# Nanobody design against a Kingella immunity protein

The target was the Immunity protein 63 domain-containing protein from Kingella.

Target sequence: MFNFFRRPKILTFEQIRAETDRLRALIGAPDNVCPLLSSSFGDGSPFLRVVADGYIYANEERGHVYNERKTQDLDELLYWIMKDITFSMAVDYEVANRVPKTDFRRMLFAKDLELLGSLKPEWRERKQREYDAVLAQYPFNDEIGYKVA

Starting nanobody, numbered sequentially along the chain: QVQLQESGGGLVQAGGSLRLSCAASGRTFRNFVLGWFRQAPGKEREFVAAVVLGIGVTYYADSVKGRFTISRDNAKNTVFLQMNSLKPEDTAVYYCAGSQNILNGYGPEAYDYWGKGTQVTVSS

Here is the predicted structure of the unmutated complex.
């Protein structure tokens, strides 16, 4: 039996931007929230480089590249991009709806999961596991007081 | 590696004010948290206030809300704690602390970097 195998097609930056624009529209992401960048501003904002054999997604601040990740899988790349957007939206939501005497992460995590889940249920499940791991180390603590933004 | 140095402690009368400073040297990132803890004699170290450097979001313990204000100077990697309406029960060593990630919460176990502390004494 002849097995077919092909490397995933690597999309152009503009094709990825078009897909992320579609996903942003589904969750109502404002244009100024984590825009997709093709080069570093040096301020820690993430940027995407499309290379011959994949996608590189990284942060750079003052000449230092960090969190550099590489993949050939479009779904993986889209998760990295969209989770930054949904997290930023969830931070804005928590600040605007802050509940006193409550761990801010309760609302932040819940909102982030809601946004990711509206895009793709598998992305919600993945983020849930990431947050579960954080909470295993750093459980919610409602006894630390909260402030006015 | 981040190193933290506090300054601005001292003796003040009840009802008075002090401003503490924390200078951070080394690399900090957008989600890096700088905050203040305090430890009174015979008590456990307790959270006071924090700010997320890149985002600017601030948090306060209930015991200081409305009296203390945390702020930052983006250009100098410096965080300030303005302490107004000081009470004798605010007497403590105040520690600047840093955490790599806002997701870890505000417990002292979430902070990886600590200053040496600065004494604040509020006399009645």
């Amino acid at each position: 039996m002849f097995n077919f195998f092909r490397r995933p097609k690597i999309l152009t930056f503009e094709q990825i931007r078009a897909e992320t624009d579609r996903l942003r529209a589904l969750i109502g992401a404002p244009d100024n929230v984590c825009p997709l960048l093709s080069s570093s501003f040096g301020d820690g904002s993430p940027f995407l480089r499309v290379v011959a054999d994949g996608y590189i997604y990284a942060n750079e601040e003052r000449g230092h590249v960090y969190n550099e990740r590489k993949t050939q899988d479009l779904d993986e790349l889209l998760y990295w991009i969209m989770k930054d957007i949904t997290f930023s939206m969830a931070v804005d939501y928590e600040v605007a709806n802050r509940v006193p005497k409550t761990d801010f992460r309760r609302m932040l995590f819940a909102k982030d999961l809601e946004l990711l889940g509206s895009l793709k249920p598998e992305w919600r499940e993945r983020k849930q596991r990431e947050y579960d791991a954080v909470l295993a180390q750093y459980p919610f603590n409602d006894e630390i007081g909260y402030k006015v933004a | 590696q981040v190193q933290l140095q506090e300054s601005g402690g001292g003796l003040v009368q009840a009802g008075g004010s002090l401003r503490l400073s924390c200078a951070a040297s080394g690399r900090t990132f957008r989600n890096f948290v700088l905050g203040w803890f305090r430890q009174a004699p015979g008590k456990e170290r307790e959270f006071v206030a924090a700010v997320v450097l890149g985002i600017g979001v601030t948090y306060y313990a209930d015991s200081v809300k409305g009296r203390f204000t945390i702020s930052r100077d983006n250009a100098k990697n410096t965080v300030f704690l303005q302490m107004n309406s000081l009470k004798p029960e605010d007497t403590a060593v105040y520690y600047c602390a840093g955490s790599q990630n806002i997701l870890n919460g505000y417990g002292p176990e979430a902070y990886d970097y600590w200053g040496k502390g600065t004494q604040v004494t509020v006399s009645s």

All structures and binding effects described here were predicted by computation, and none was measured in an experiment.

## Round 1: L103F

L103F was predicted to bind far more weakly than the parent sequence, here the starting nanobody. In CDR3, leucine had packed against target F87, F109 and Y131, with a backbone hydrogen bond to target R105. The variant could not be placed reliably, but the rigid ring may have been too bulky for this site.

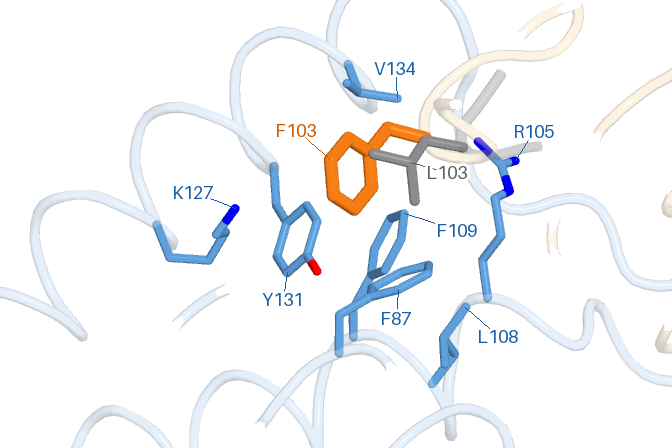
L103F, with the old side chain in gray, the new one in orange and target residues including F87, R105, F109 and Y131 in blue. Only one of the repeated predictions is pictured each time, with dashes for its possible hydrogen bonds; only those that persist from model to model count as bonds in the text.

## Round 2: N104R

N104R was likely a wash and was not kept. Both side chains rested against target Y138 from CDR3, so the added length and charge found no new partner. Elsewhere, binder V57 lost contact with target V95.

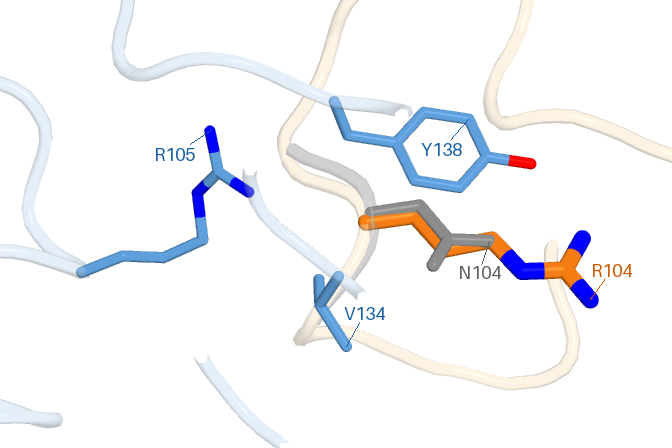
N104R beside target R105, V134 and Y138.

## Round 3: F29W

F29W left predicted binding on par with the parent sequence, which stayed in place. The larger CDR1 ring lay against target Y66, as phenylalanine had. The pose shifted, and binder framework residue F47 came away from target I144.

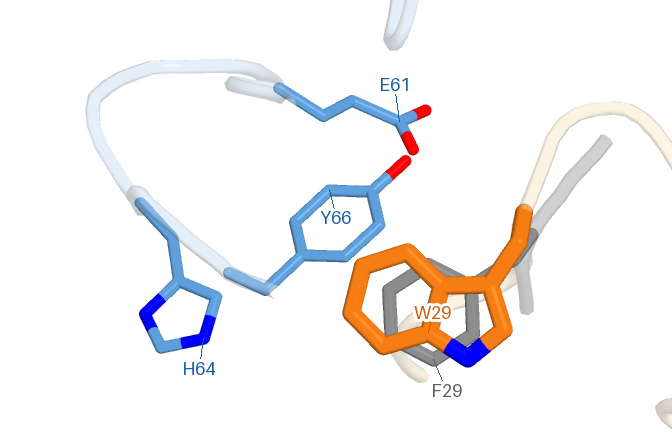
F29W with target E61, H64 and Y66.

## Round 4: T58E

T58E reduced predicted affinity and was dropped. In CDR2, threonine had formed a backbone hydrogen bond to target R98. Such a bond need not depend on the side chain, and the variant's pose was uncertain, so the contacts did not explain the loss.

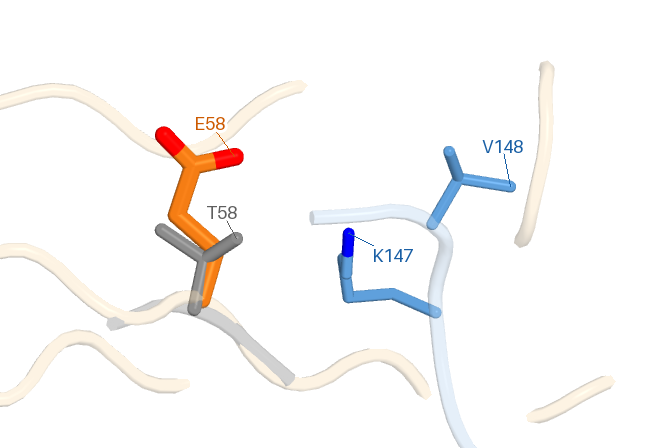
T58E overlaid on the parent pose, near target K147 and V148.

## Round 5: G105R

Against the parent sequence, G105R was far weaker in modelled binding. This CDR3 glycine had only grazed target R105, and no dependable pose emerged for the variant. Crowding was a plausible cause, perhaps compounded by placing a positive charge near the target's arginine.

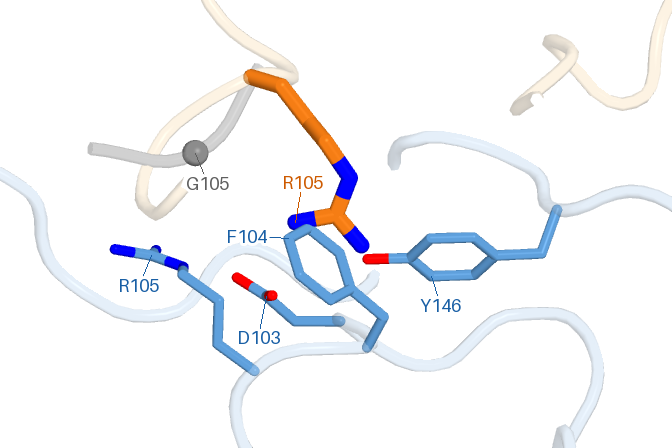
Binder change G105R overlaid on the parent pose, with target D103, F104, R105 and Y146.

## Round 6: Y59F

Y59F was likely a setback and was discarded. The CDR2 tyrosine had packed against target R98 and F104, whereas the variant had no trustworthy placement. Since only the hydroxyl was removed, that group may have mattered, although no hydrogen bond had been identified for it.

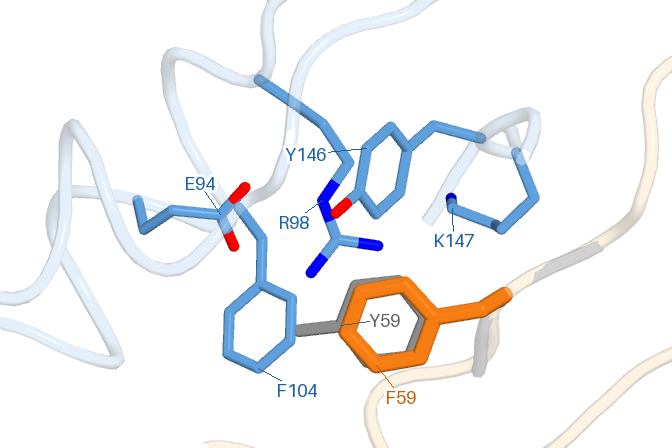
Y59F overlaid on the parent pose, near target E94, R98 and F104.

## Round 7: G105Y

With G105Y, the binder was predicted to be looser than the parent sequence. Glycine's faint contact with target R105 gave way to an uncertain pose. An uncharged replacement had now also fared poorly, suggesting a need for glycine's small size or backbone flexibility.

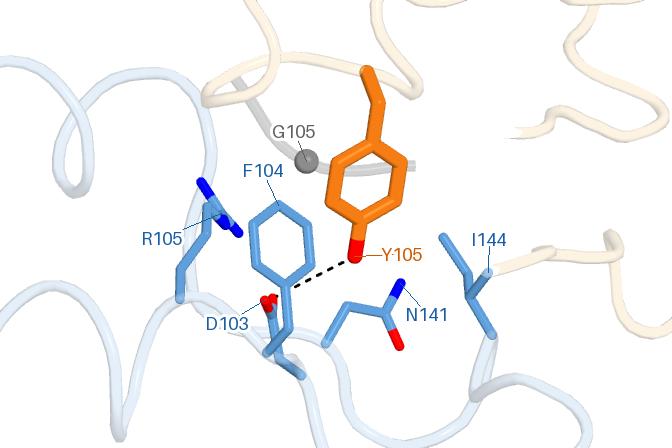
G105Y among target D103, F104, R105, N141 and I144.

## Round 8: N104I

N104I sharply reduced predicted affinity, leaving the starting nanobody as the parent sequence. Asparagine had leaned on target Y138, but isoleucine's contacts could not be assigned with confidence. Because the longer arginine had been tolerated, branching next to the backbone was a likelier problem than size.

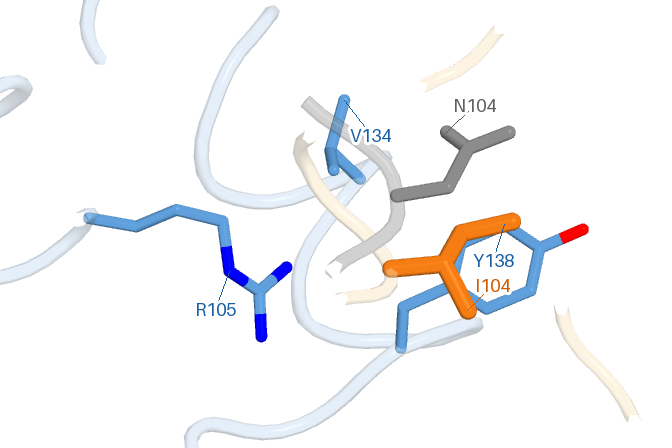
N104I overlaid on the parent pose, with target R105, V134 and Y138.

## Round 9: L103T

L103T was predicted to bind far more strongly than the parent sequence and was carried forward. Threonine kept the packing against target F87 and F109 and the backbone hydrogen bond to target R105. It no longer reached target Y131, and binder F47 lost contact with target I144.

Lost contacts alone did not explain the gain. The smaller side chain may have let CDR3 settle with less strain, while still offering a methyl group to the aromatic rings.

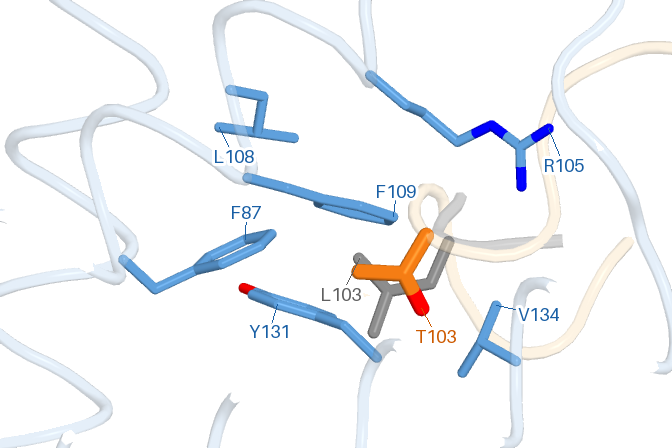
L103T with target F87, R105, F109 and Y131.

## Round 10: R30L

R30L was likely a setback for the new parent sequence and was not kept. In that parent, the CDR1 arginine packed against target G44 and made a backbone hydrogen bond to target Y66. Leucine only brushed target G44, N59 and Y66, suggesting that a shorter, nonpolar side chain held this loop against the target less well.

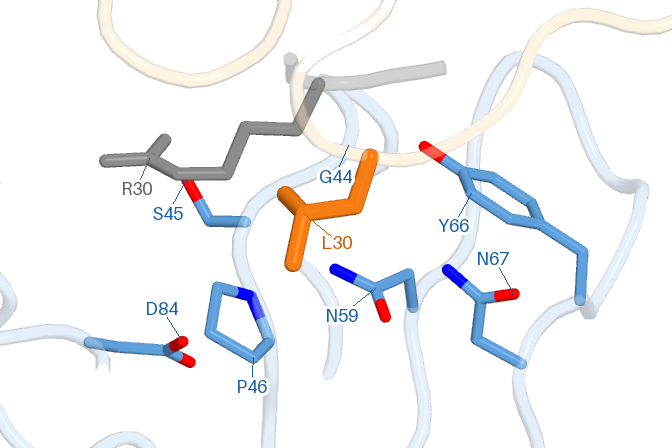
R30L near target G44, N59, Y66 and D84.

## Round 11: F29L

F29L gave a binder expected to match the parent sequence, and it was not adopted. Leucine took over phenylalanine's packing against target Y66, although binder R30 lost its backbone hydrogen bond to that residue. Together with F29W, this suggested that hydrophobic side chains of several shapes could serve here.

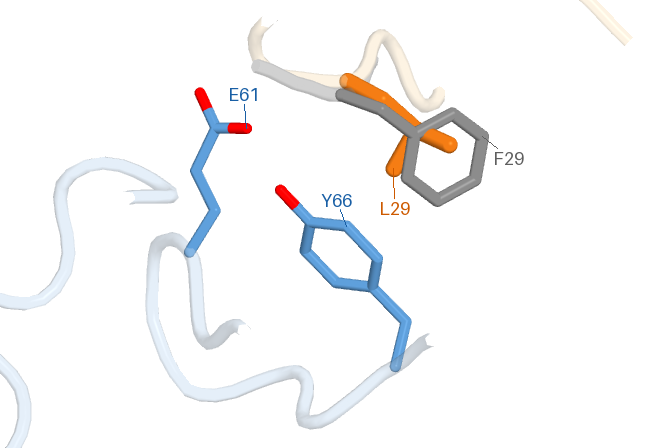
F29L beside target E61 and Y66.

## Round 12: G105Y

G105Y, now on the parent sequence carrying L103T, greatly reduced predicted affinity and was rejected again. Glycine had scarcely met target F104 and R105, whereas tyrosine packed against both, reached target I144 and hydrogen-bonded to target D103. The pose shifted, with binder Y106 gaining packing against target Y138 and hydrogen bonds to the backbones of target Y138 and P139.

Meanwhile, binder R30 lost its backbone hydrogen bond to target Y66, and binder V57 and Y59 separated from target V91 and R98, respectively. Making room for the ring apparently cost more in CDR1 and CDR2 than it returned in CDR3.

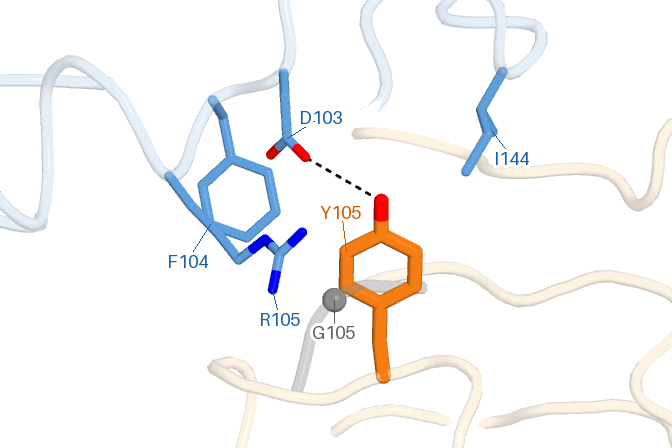
G105Y with target D103, F104, R105 and I144.

## Round 13: Y106L

Y106L was stronger than the parent sequence in computed binding and was carried forward alongside L103T. The CDR3 tyrosine had contacted target F104, I144 and G145. Leucine kept the hydrophobic partners, F104 and I144, and binder F47 regained its packing against target I144. A more compact nonpolar side chain may have covered this patch while letting the framework approach.

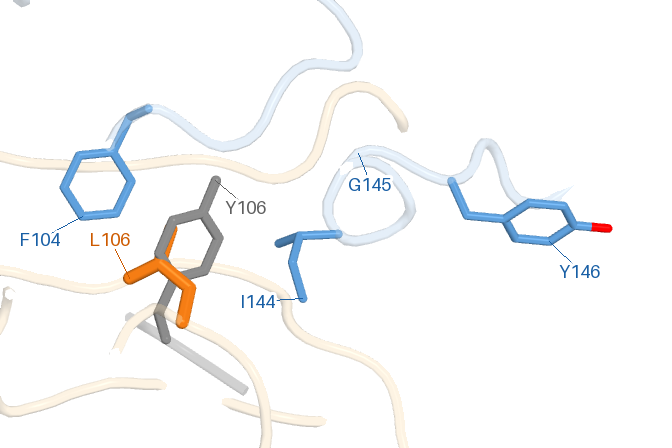
Y106L among target F104, I144, G145 and Y146.

## Round 14: V57P

V57P was likely a wash, so valine stayed. Proline packed against target V91 just as valine had. This CDR2 position seemed to accept either small nonpolar residue, despite proline's constraint on the backbone.

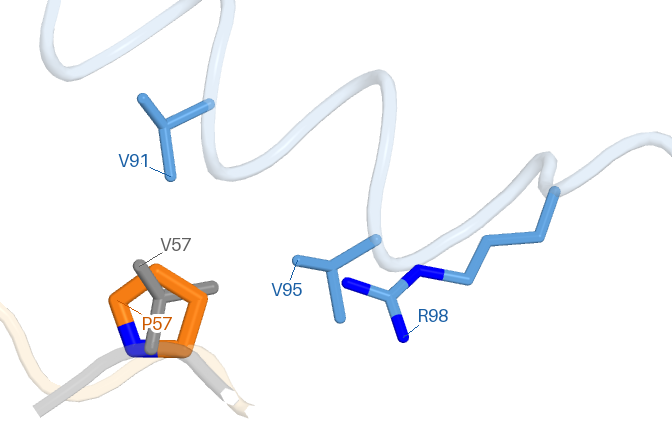
V57P beside target V91, V95 and R98.

## Round 15: N104L

N104L left modelled binding level with the parent sequence and was not retained. Leucine preserved asparagine's contact with target Y138, adding packing against target V134 and a backbone hydrogen bond to target R105. Why these brought no gain was unclear. Tolerance of leucine, which branches farther out than isoleucine, fitted the reading of round 8, though the parent sequence had changed since then.

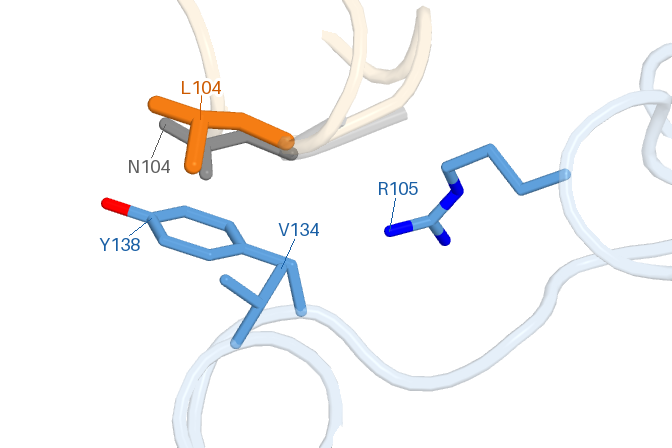
N104L with target R105, V134 and Y138.

## Round 16: N104R

N104R was again predicted to be affinity-neutral and was set aside. Arginine packed against target Y138 like asparagine, and this time also hydrogen-bonded to it. The cost of ordering and desolvating a long, charged side chain may have offset that bond.

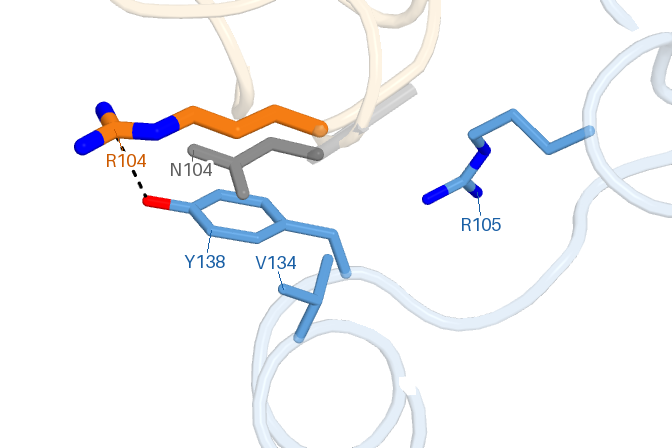
N104R near target R105, V134 and Y138.

## Round 17: T103Y

T103Y was predicted to bind more weakly than the parent sequence, so threonine remained. Tyrosine kept the packing against target F87 and F109 and the backbone hydrogen bond to target R105, and extended to target Y131 and V134. Binder I102 also gained contact with target F87. As with L103F, an aromatic ring here fared poorly, perhaps because it introduced strain that outweighed the extra packing.

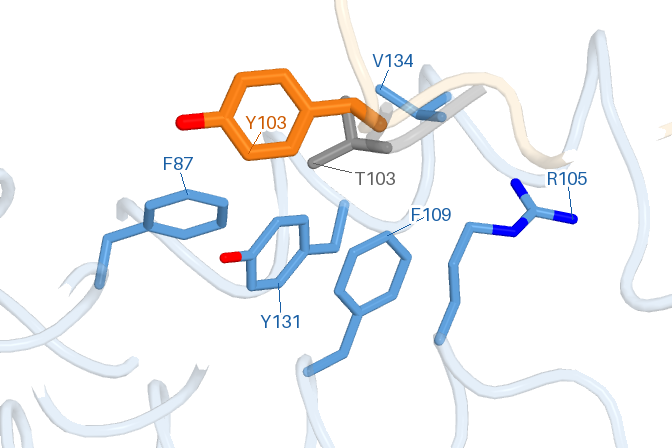
T103Y among target F87, R105, F109, Y131 and V134.

## The resulting design and what the target favored

The best design carried L103T and Y106L and was predicted to bind far better than the starting nanobody, with a confidently modelled interface.

Final sequence: QVQLQESGGGLVQAGGSLRLSCAASGRTFRNFVLGWFRQAPGKEREFVAAVVLGIGVTYYADSVKGRFTISRDNAKNTVFLQMNSLKPEDTAVYYCAGSQNITNGLGPEAYDYWGKGTQVTVSS

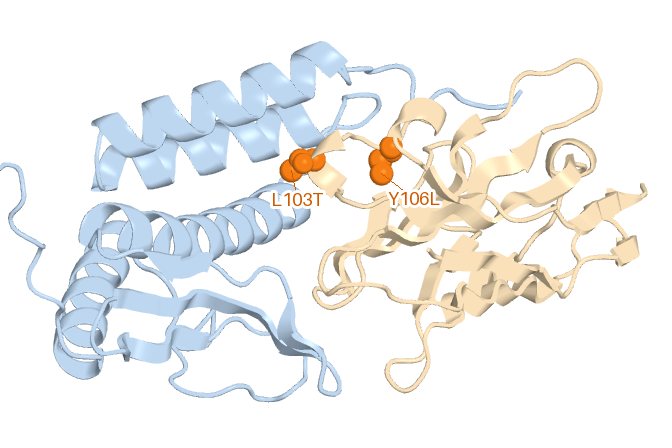
The final complex, with the target in pale blue, the binder in pale orange and the side chains from L103T and Y106L as orange spheres.

The predictions favored compact CDR3 side chains against the target's hydrophobic surface. Threonine did best at binder position 103, meeting target F87 and F109 with a backbone hydrogen bond to target R105, and leucine beat tyrosine at 106, against target F104 and I144. Binder I102 also met target F104, while binder N104, E109 and A110 gathered around target Y138. Position 104 accepted asparagine, arginine or leucine, and 105 was best left as glycine.

Outside CDR3, the models favored keeping binder R30 against target G44 and Y66, and binder T58 and Y59 against target R98. Hydrophobic residues of varied size served at binder position 29, against target Y66, and small nonpolar ones at 57, against target V91. Binder R27, F47 and D62 contacted target H64, I144 and G145, respectively, but were never varied.

The predictions argued against aromatic rings at binder position 103, isoleucine at 104 and bulky residues at 105, as well as R30L, T58E and Y59F. Added contacts did not reliably help, and a CDR3 that fitted without displacing the other loops appeared to matter more.